The target was the nicotinamide-nucleotide amidohydrolase PncC from a Chlamydiota bacterium, with this sequence: MSQQEKIHQLLIEKRKTLAIAESCSGGHLAAKFTSIPDASKYFLGSMITYSNALKEKVLSVSKETLRVSGAASRETADEMLIGLMKISDADFGIAVTGIAGPSGGTKEKPIGTVFIAVGAKNKKPHIIECHFEGDRASIMEASCQKALEEFSYLIQD

The starting binder was an antibody Fv: VH: EVQLVQSGAEVKKPGSSVKVSCKASGGSFSRFANNWVRQAPGQGLEWMGGIVLAYDSINYAQKFQGRVTITADESTSTAYMELSSLRSEDTAVYFCARPRYPSSDYLEIWGQGTMVTVSS VL: QSVLTQPPSASGTPGLRVTISCSGSSSRIGRNSINWYQHLPGTAPKLLIHSNKKRASGVPDRFSGSKSGTSASLAISGLQSEDEADYYCAAYRYSSSIWVFGGGTKLTVL

Predicted structure:
């Protein structure tokens, strides 16, 4: 049973909702859930804030955070999740931002640097810094799988 | 650099309550996890609970559930921990602590500690 | 059950290396980041290591941390008399937003 299938069953059983904010994952994380029939019983949707402008406008990520820490940062992942939870009023949220490549990496944040935030309403989110290997498609898939893994831990407690 | 300044030492009788304050100097307040950790004489460190205003998050250690109340006031950048129904084993130094950065999950900034003595 | 187990005491010789262990369940150690604190009597605890192995600001290189399976360790190389203190491992469980501290290890430098 896949991670998303386990999460699907748990969210229906708990009668809890999920919303997602994506950047480098490009909607692939949302697709893991929408590929399962009856996902609408818990899945509110995904906000694909790919550009900094949309992170600011849709999720209220601050210009200062984007300027100082960059889009691929713990701070940006944190603010994406805060904004997501406010707009969606979901019980749970996942935010993903990072550098999938083949360009955009630096020495300090190489290609494959991804930040994943998982959280529940009225709880401080958990933010994970990841360093994936491979090409763009591999990094995007690894980001989705890690997000599902960390979220599974959150809801099973 | 932010500092956490706690209220002064207190001497209390069994059965009463104590409320310890922790004021943060400088910087934003509401996104930081404000935590309380105590140490009784001869004992180890014990997390009591914490609050993060930005997430409406208040959590307590099971041992203190029902006796501890943690609050915060953003306008004064001050967190509070109130422990009720005091017993002699509650004699301890009480610390407040928080992360250096809002997004961090580790307690780097500590107050100076507040000695609470419970004696009859 | 959220218990982190440390030896109650340890001793080391100046200039040599000492390790302090921290063990717990796979859900507490294997999944969660482990932090290490130094506590000197009469002072506030001082963060040494966060995120299993990352040194906090101003912490000397001779302090290092590691985690493997259900066990974590703090190592102090080039042991100095000033390292005599109590040492605590701690974990944060983000699903419940709780901290757990180990029982502490009193390090004596002989």
């Amino acid at each position: 049973m896949s991670q998303q299938e386990k999460i699907h069953q748990l969210l229906i059983e708990k009668r809890k909702t999920l919303a997602i904010a994506e950047s480098c994952s490009g909607g692939h994380l949302a697709a893991k859930f929408t590929s399962i029939p009856d996902a609408s019983k818990y899945f509110l949707g995904s906000m694909i804030t790919y550009s900094n402008a949309l992170k600011e406008k849709v999720l209220s990520v601050s210009k200062e955070t984007l300027r100082v820490s960059g889009a691929a940062s713990r701070e940006t992942a944190d603010e994406m999740l805060i904004g997501l939870m406010k707009i969606s009023d979901a019980d749970f949220g996942i935010a993903v931002t990072g550098i999938a490549g083949p360009s955009g990496g630096t020495k300090e944040k190489p290609i494959g640097t991804v930040f994943i935030a998982v959280g529940a309403k009225n709880k401080k989110p958990h933010i994970i810094e990841c360093h994936f290997e491979g090409d763009r498609a591999s990094i995007m898939e690894a980001s989705c799988q890690k997000a599902l893994e960390e979220f599974s831990y959150l809801i099973q407690d | 650099e932010v500092q956490l300044v706690q209220s002064g030492a207190e001497v209390k009788k069994p059965g009463s309550s104590v409320k310890v304050s922790c004021k943060a100097s400088g910087g934003s307040f509401s996104r930081f996890a404000n935590n309380w950790v105590r140490q009784a004489p001869g004992q180890g460190l014990e997390w009591m609970g914490g609050i993060v205003l930005a997430y409406d998050s208040i959590n307590y250690a099971q041992k203190f559930q029902g006796r501890v109340t943690i609050t915060a006031d953003e306008s004064t950048s001050t967190a509070y921990m109130e422990l009720s129904s005091l017993r002699s084993e509650d004699t301890a130094v009480y610390f407040c602590a928080r992360p250096r950065y809002p997004s961090s999950d580790y307690l780097e900034i500590w107050g100076q500690g507040t000695m609470v003595t419970v004696s009859s | 059950q959220s218990v982190l187990t440390q030896p109650p005491s340890a001793s080391g010789t100046p200039g040599l290396r000492v390790t302090i262990s921290c063990s717990g369940s796979s859900s507490r150690i294997g999944r969660n980041s482990i932090n290490w604190y130094q506590h000197l009597p009469g002072t506030a605890p001082k963060l040494l290591i966060h995120s299993n192995k990352k040194r906090a600001s101003g912490v000397p290189d001779r302090f290092s941390g590691s985690k493997s399976g259900t066990s974590a360790s703090l190592a102090i190389s080039g042991l100095q008399s000033e390292d005599e203190a109590d040492y605590y491992c701690a974990a944060y469980r983000y699903s419940s937003s709780i901290w757990v501290f180990g029982g502490g290890t009193k390090l004596t430098v002989l």

Binder residues are marked HC or LC for the heavy or light chain and numbered sequentially along each, without an antibody numbering scheme. Unmarked residues belong to the target. All structures and binding outcomes here were computed, and none was measured.

The site centered on the target loop from Asn122 to Pro125, which carried Lys123 and Lys124 and led into a strand at His126. To one side lay a helix bearing Arg74, Glu75, Asp78 and Ile82, and to the other lay Tyr153, Leu154 and the terminal Asp157. At the start, HC CDR2 and CDR3 met the loop and the first of these flanks, while the light chain reached the second. Each round altered the best design so far, called the template.

In round 1, the variant with HC aspartate 105 changed to lysine made a far weaker predicted interaction than the template. The aspartate, in CDR3, had formed a salt bridge with Lys124 and a hydrogen bond to His126. The variant could not be placed reliably on the target, so its contacts were unknown. Reversing the charge probably set one lysine against another, and the change was dropped.

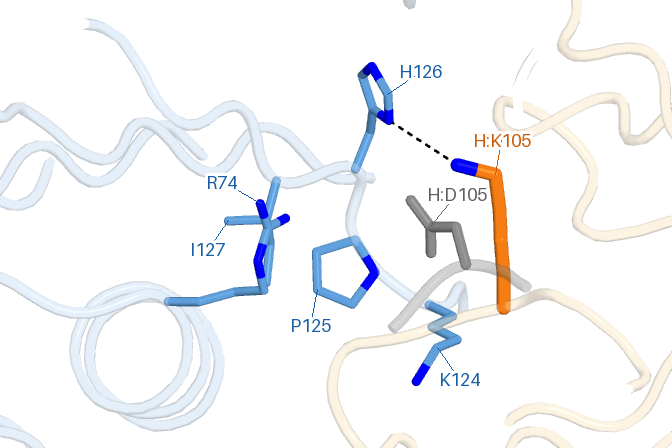
HC aspartate 105 to lysine is shown near target Arg74, Lys124 and His126, with the old side chain gray, the new one orange and the target residues blue. Each close-up shows one of several predicted models, with close polar atoms joined by dashes; the text counts only contacts that most of the models share.

In round 2, changing HC tyrosine 101 to isoleucine greatly raised the predicted affinity. The tyrosine had made no lasting contact, and the isoleucine only grazed Arg74 and Glu75. Elsewhere, HC Ser103 settled against Asp78, LC Tyr94 met Val118 and LC Lys54 paired with Glu129, while HC Arg31, HC Tyr55 and HC Ser57 gave up polar contacts. The smaller side chain may have let CDR3 seat better, since its own contacts seemed too slight to explain the gain. This variant became the template.

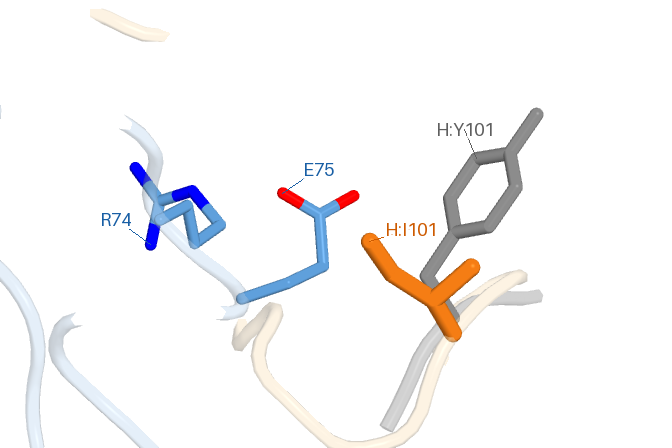
HC tyrosine 101 to isoleucine is shown with target Arg74 and Glu75.

In round 3, the predicted outcome of changing HC serine 104 to leucine was a loss of binding. The leucine kept the serine's main-chain hydrogen bond to Lys124 and also leaned on Arg74. However, HC Ser103 lost its bond to Arg74, HC Asp105 its bond to His126, and LC Lys54 its salt bridge. Although HC Arg31 and HC Tyr55 recovered contacts, the added bulk apparently cost more than it returned in this setting. The serine stayed.

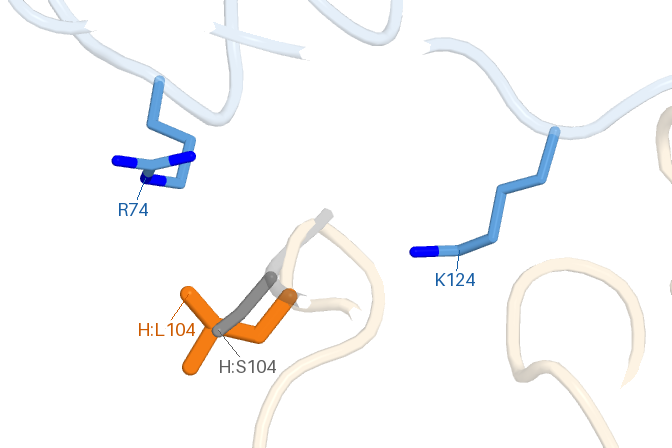
HC serine 104 to leucine is shown with target Arg74 and Lys124.

In round 4, HC aspartate 56 was changed to asparagine, and the computed outlook for binding improved. Neither residue held a steady contact from this CDR2 position. Across the interface, LC Tyr94 exchanged its bonds to Glu150 for contacts with Val118 and Lys123. Removing a negative charge may have altered how the binder sat, but the local contacts offered no explanation. The asparagine joined the template.

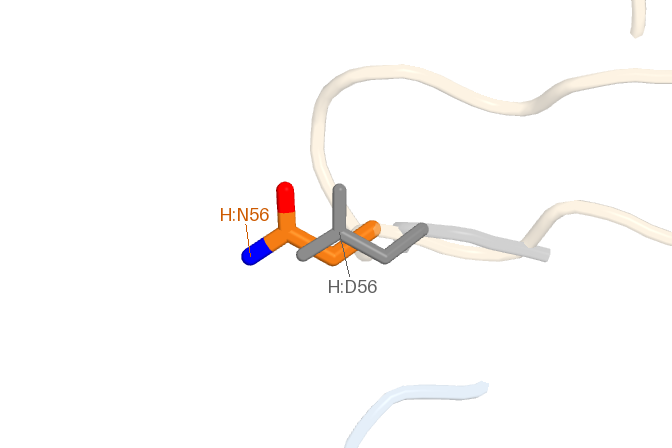
HC aspartate 56 to asparagine is shown, with no target residue near enough to be drawn.

In round 5, changing HC serine 103 to alanine had a strongly unfavorable predicted effect on binding. Both residues rested against Arg74 and Asp78, but the main-chain hydrogen bond to Arg74 disappeared, and LC Tyr94 swung back toward Glu150. Alanine differs from serine only by lacking a hydroxyl, so that group probably helped to shape CDR3 or suited its charged surroundings. The serine was retained.

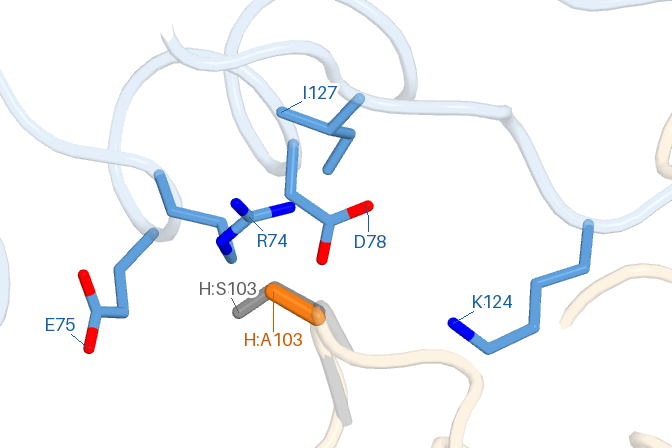
HC serine 103 to alanine is shown with target Arg74, Glu75, Asp78, Lys124 and Ile127.

In round 6, the variant with LC serine 95 changed to isoleucine lost predicted strength against the template. This CDR3 serine had lain against Leu154 and Asp157 and hydrogen-bonded to the latter. Isoleucine added contact with Tyr153 but could not make that bond, and neighboring LC Tyr94 came away from Val118. A branched, nonpolar side chain may have fitted poorly beside the charged end of the target. The change was discarded.

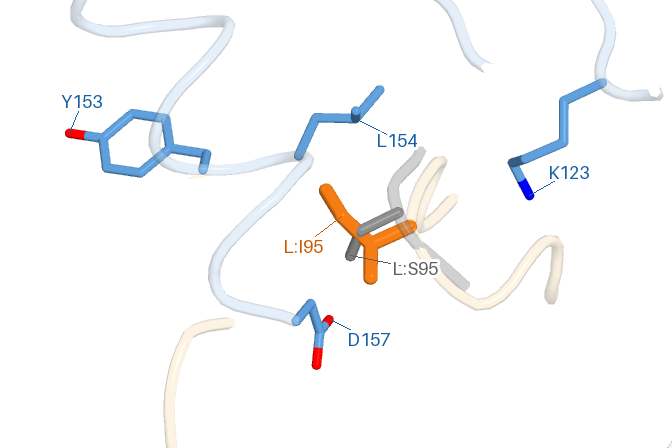
LC serine 95 to isoleucine is shown with target Lys123, Tyr153, Leu154 and Asp157.

In round 7, changing LC tyrosine 94 to methionine sharply lowered the predicted affinity. The tyrosine had touched Val118, Leu154 and the stretch from Lys123 to His126, with hydrogen bonds to the main chain of Val118 and Lys124. Methionine kept only the contacts with Val118 and His126. A flexible, narrow side chain seemed a poor substitute for a broad ring tipped with a hydroxyl, and the tyrosine remained.

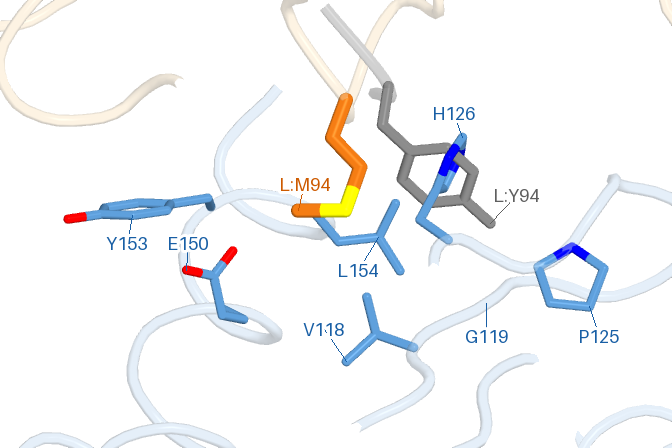
LC tyrosine 94 to methionine is shown among target residues including Val118, Pro125, His126 and Leu154.

Round 8 combined HC asparagine 34 to threonine with HC valine 52 to tyrosine, and the predicted outcome was a large loss of binding. HC position 34 made no stable target contact with either residue, and HC Tyr52 lay against Lys124 as the valine had. HC Tyr55 gained bonds to Asp78 but left Asn122 and Lys124, and HC Ala33 also left Lys124. The hold on the central loop may have loosened, though neither change could be blamed individually. The pair was set aside.

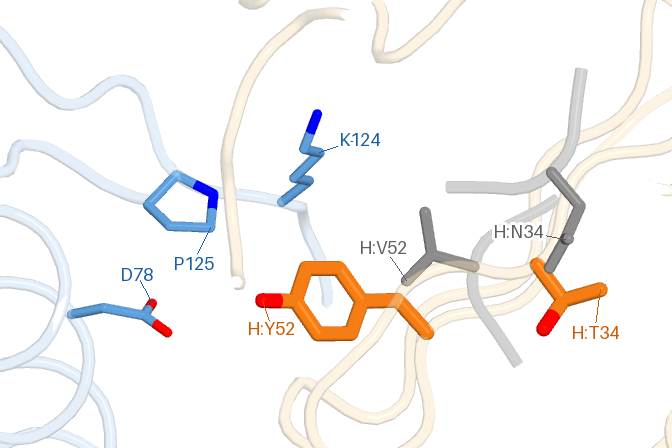
HC valine 52 to tyrosine and HC asparagine 34 to threonine are shown with target Asp78, Lys124 and Pro125.

In round 9, HC tyrosine 106 was changed to alanine, and the computed outlook for binding was neutral. The tyrosine had only brushed Arg74, and the alanine made no lasting contact. LC Arg31 gained a salt bridge to Asp157 while HC Ala33 and LC Tyr94 lost contacts. The ring appeared to contribute little, and the template stood.

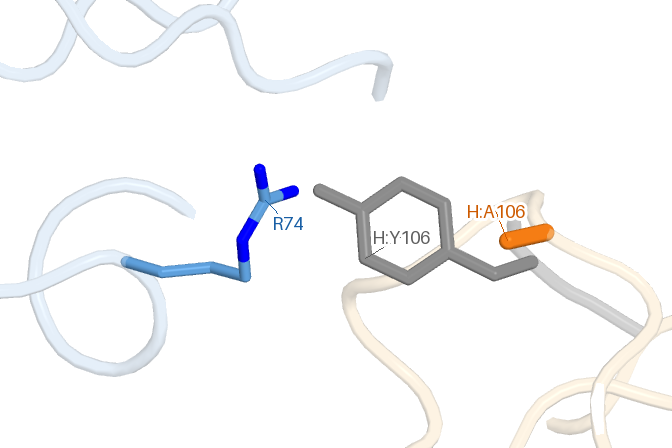
HC tyrosine 106 to alanine is shown with target Arg74.

Round 10 paired HC valine 52 to tyrosine with HC serine 104 to leucine, and the predicted effect on binding was favorable. HC Tyr52 lay against Lys124, while HC Leu104 rested on Arg74 and kept the main-chain bond to Lys124. HC Tyr55 gained a hydrogen bond to Asp78 and contact with Ile82, although HC Asp105 lost its salt bridge. The long carbon stems of lysine and arginine can accommodate such rings and aliphatic groups.

Both changes were carried forward, although each had appeared in a poorer variant. They may have complemented each other, but the leucine had earlier been tried without HC Asn56, and the tyrosine only alongside HC Thr34. Neither could be given the credit alone.

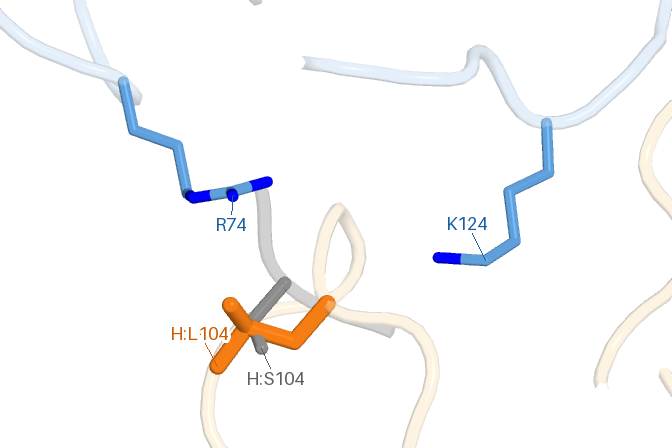
HC serine 104 to leucine is shown with target Arg74 and Lys124.

In round 11, the variant with LC serine 95 changed to glutamate kept about the predicted strength of the template. Glutamate stayed against Asp157 without the serine's hydrogen bond, and LC Tyr94 slipped off Pro125. That bond therefore seemed dispensable, suggesting that the isoleucine of round 6 had suffered more from its shape or nonpolar character. The template kept its serine.

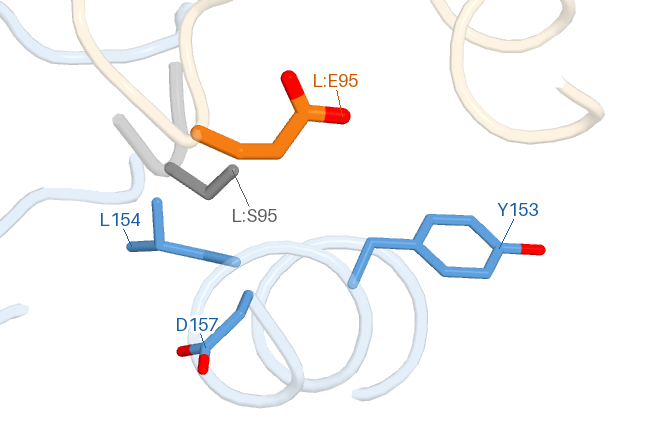
LC serine 95 to glutamate is shown with target Tyr153, Leu154 and Asp157.

In round 12, changing HC serine 103 to lysine together with HC leucine 104 to glutamate greatly lowered the predicted affinity. The lysine formed a salt bridge with Asp78, and HC Asp105 regained one with Lys124. Yet both changed positions lost contact with Arg74, and the main-chain bonds to Lys124 from HC positions 102 and 104 vanished. Charge pairing apparently could not replace the close fit of CDR3. The separate effects were unresolved, and neither change was kept.

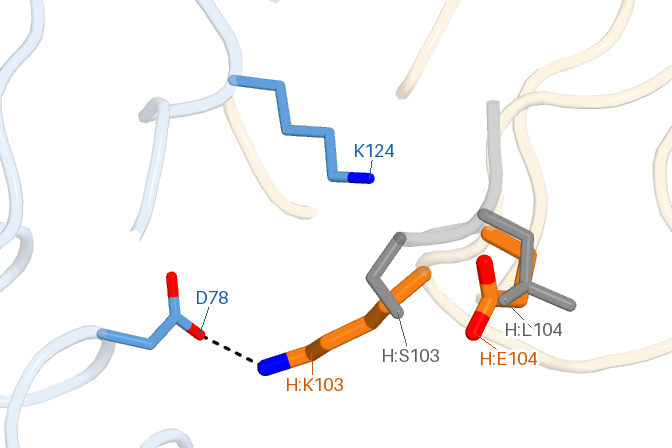
HC serine 103 to lysine and HC leucine 104 to glutamate are shown with target Asp78 and Lys124, the old binder laid onto the new pose.

In round 13, the predicted outcome of changing LC arginine 31 to tyrosine was no real difference in binding. Both side chains lay against Tyr153 from CDR1, and LC Ser95 gained a main-chain bond to Lys123. This position seemed to need no positive charge. The template was unchanged.

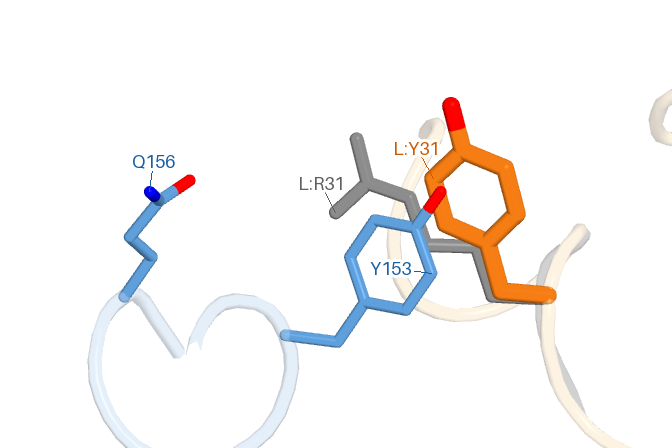
LC arginine 31 to tyrosine is shown with target Tyr153 and Gln156.

Round 14 combined HC asparagine 56 to glycine with LC isoleucine 98 to serine, and the computed outlook for binding stayed about level. The asparagine had by now come to hydrogen-bond with Asn122, which the glycine scarcely reached. LC position 98 had no steady contact in either form. The result was consistent with the round 4 gain having come from removing the aspartate. Neither change was adopted.

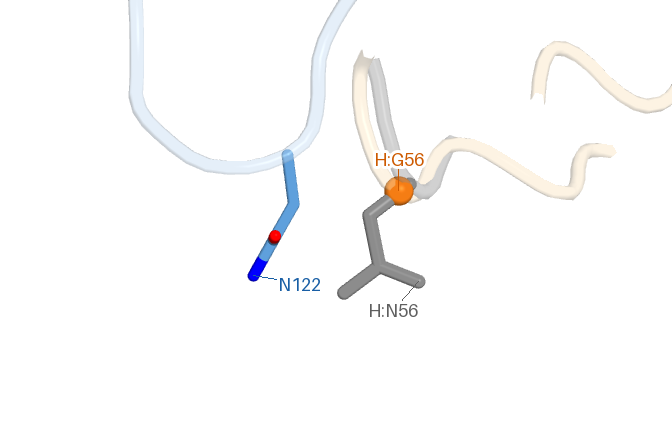
HC asparagine 56 to glycine is shown with target Asn122.

The best design was thus the template from round 10, carrying HC Tyr52, HC Asn56, HC Ile101 and HC Leu104 with the original light chain. Its interface was modelled with confidence, and its predicted binding was far better than that of the starting binder.

Its sequence was: VH: EVQLVQSGAEVKKPGSSVKVSCKASGGSFSRFANNWVRQAPGQGLEWMGGIYLAYNSINYAQKFQGRVTITADESTSTAYMELSSLRSEDTAVYFCARPRIPSLDYLEIWGQGTMVTVSS VL: QSVLTQPPSASGTPGLRVTISCSGSSSRIGRNSINWYQHLPGTAPKLLIHSNKKRASGVPDRFSGSKSGTSASLAISGLQSEDEADYYCAAYRYSSSIWVFGGGTKLTVL

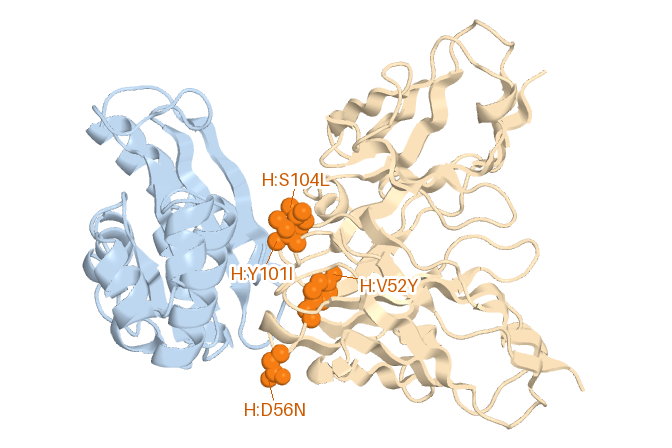
The whole final complex is shown with the target pale blue, the binder pale orange and the side chains that differ from the start as orange spheres.

The predictions favored a binder that enclosed Lys124, with main-chain hydrogen bonds from HC positions 102 to 104 and tyrosines at HC 52, HC 55 and LC 92 against it. On the flanking helix, they favored serine at HC 103 between Arg74 and Asp78, with HC Arg31 and HC Tyr55 also bonded to Asp78. They preferred isoleucine to tyrosine at HC 101 and an uncharged residue at HC 56, while leucine at HC 104 was favored only in company with HC Tyr52.

In the light chain, the predictions favored tyrosine at LC 94 over Pro125 and His126, and a polar residue at LC 95 beside Asp157. LC 31 and HC 106 tolerated the substitutions tried. The choices to avoid were lysine at HC 105, alanine at HC 103, the lysine and glutamate pair at HC 103 and 104, methionine at LC 94, isoleucine at LC 95, and HC Thr34 combined with HC Tyr52.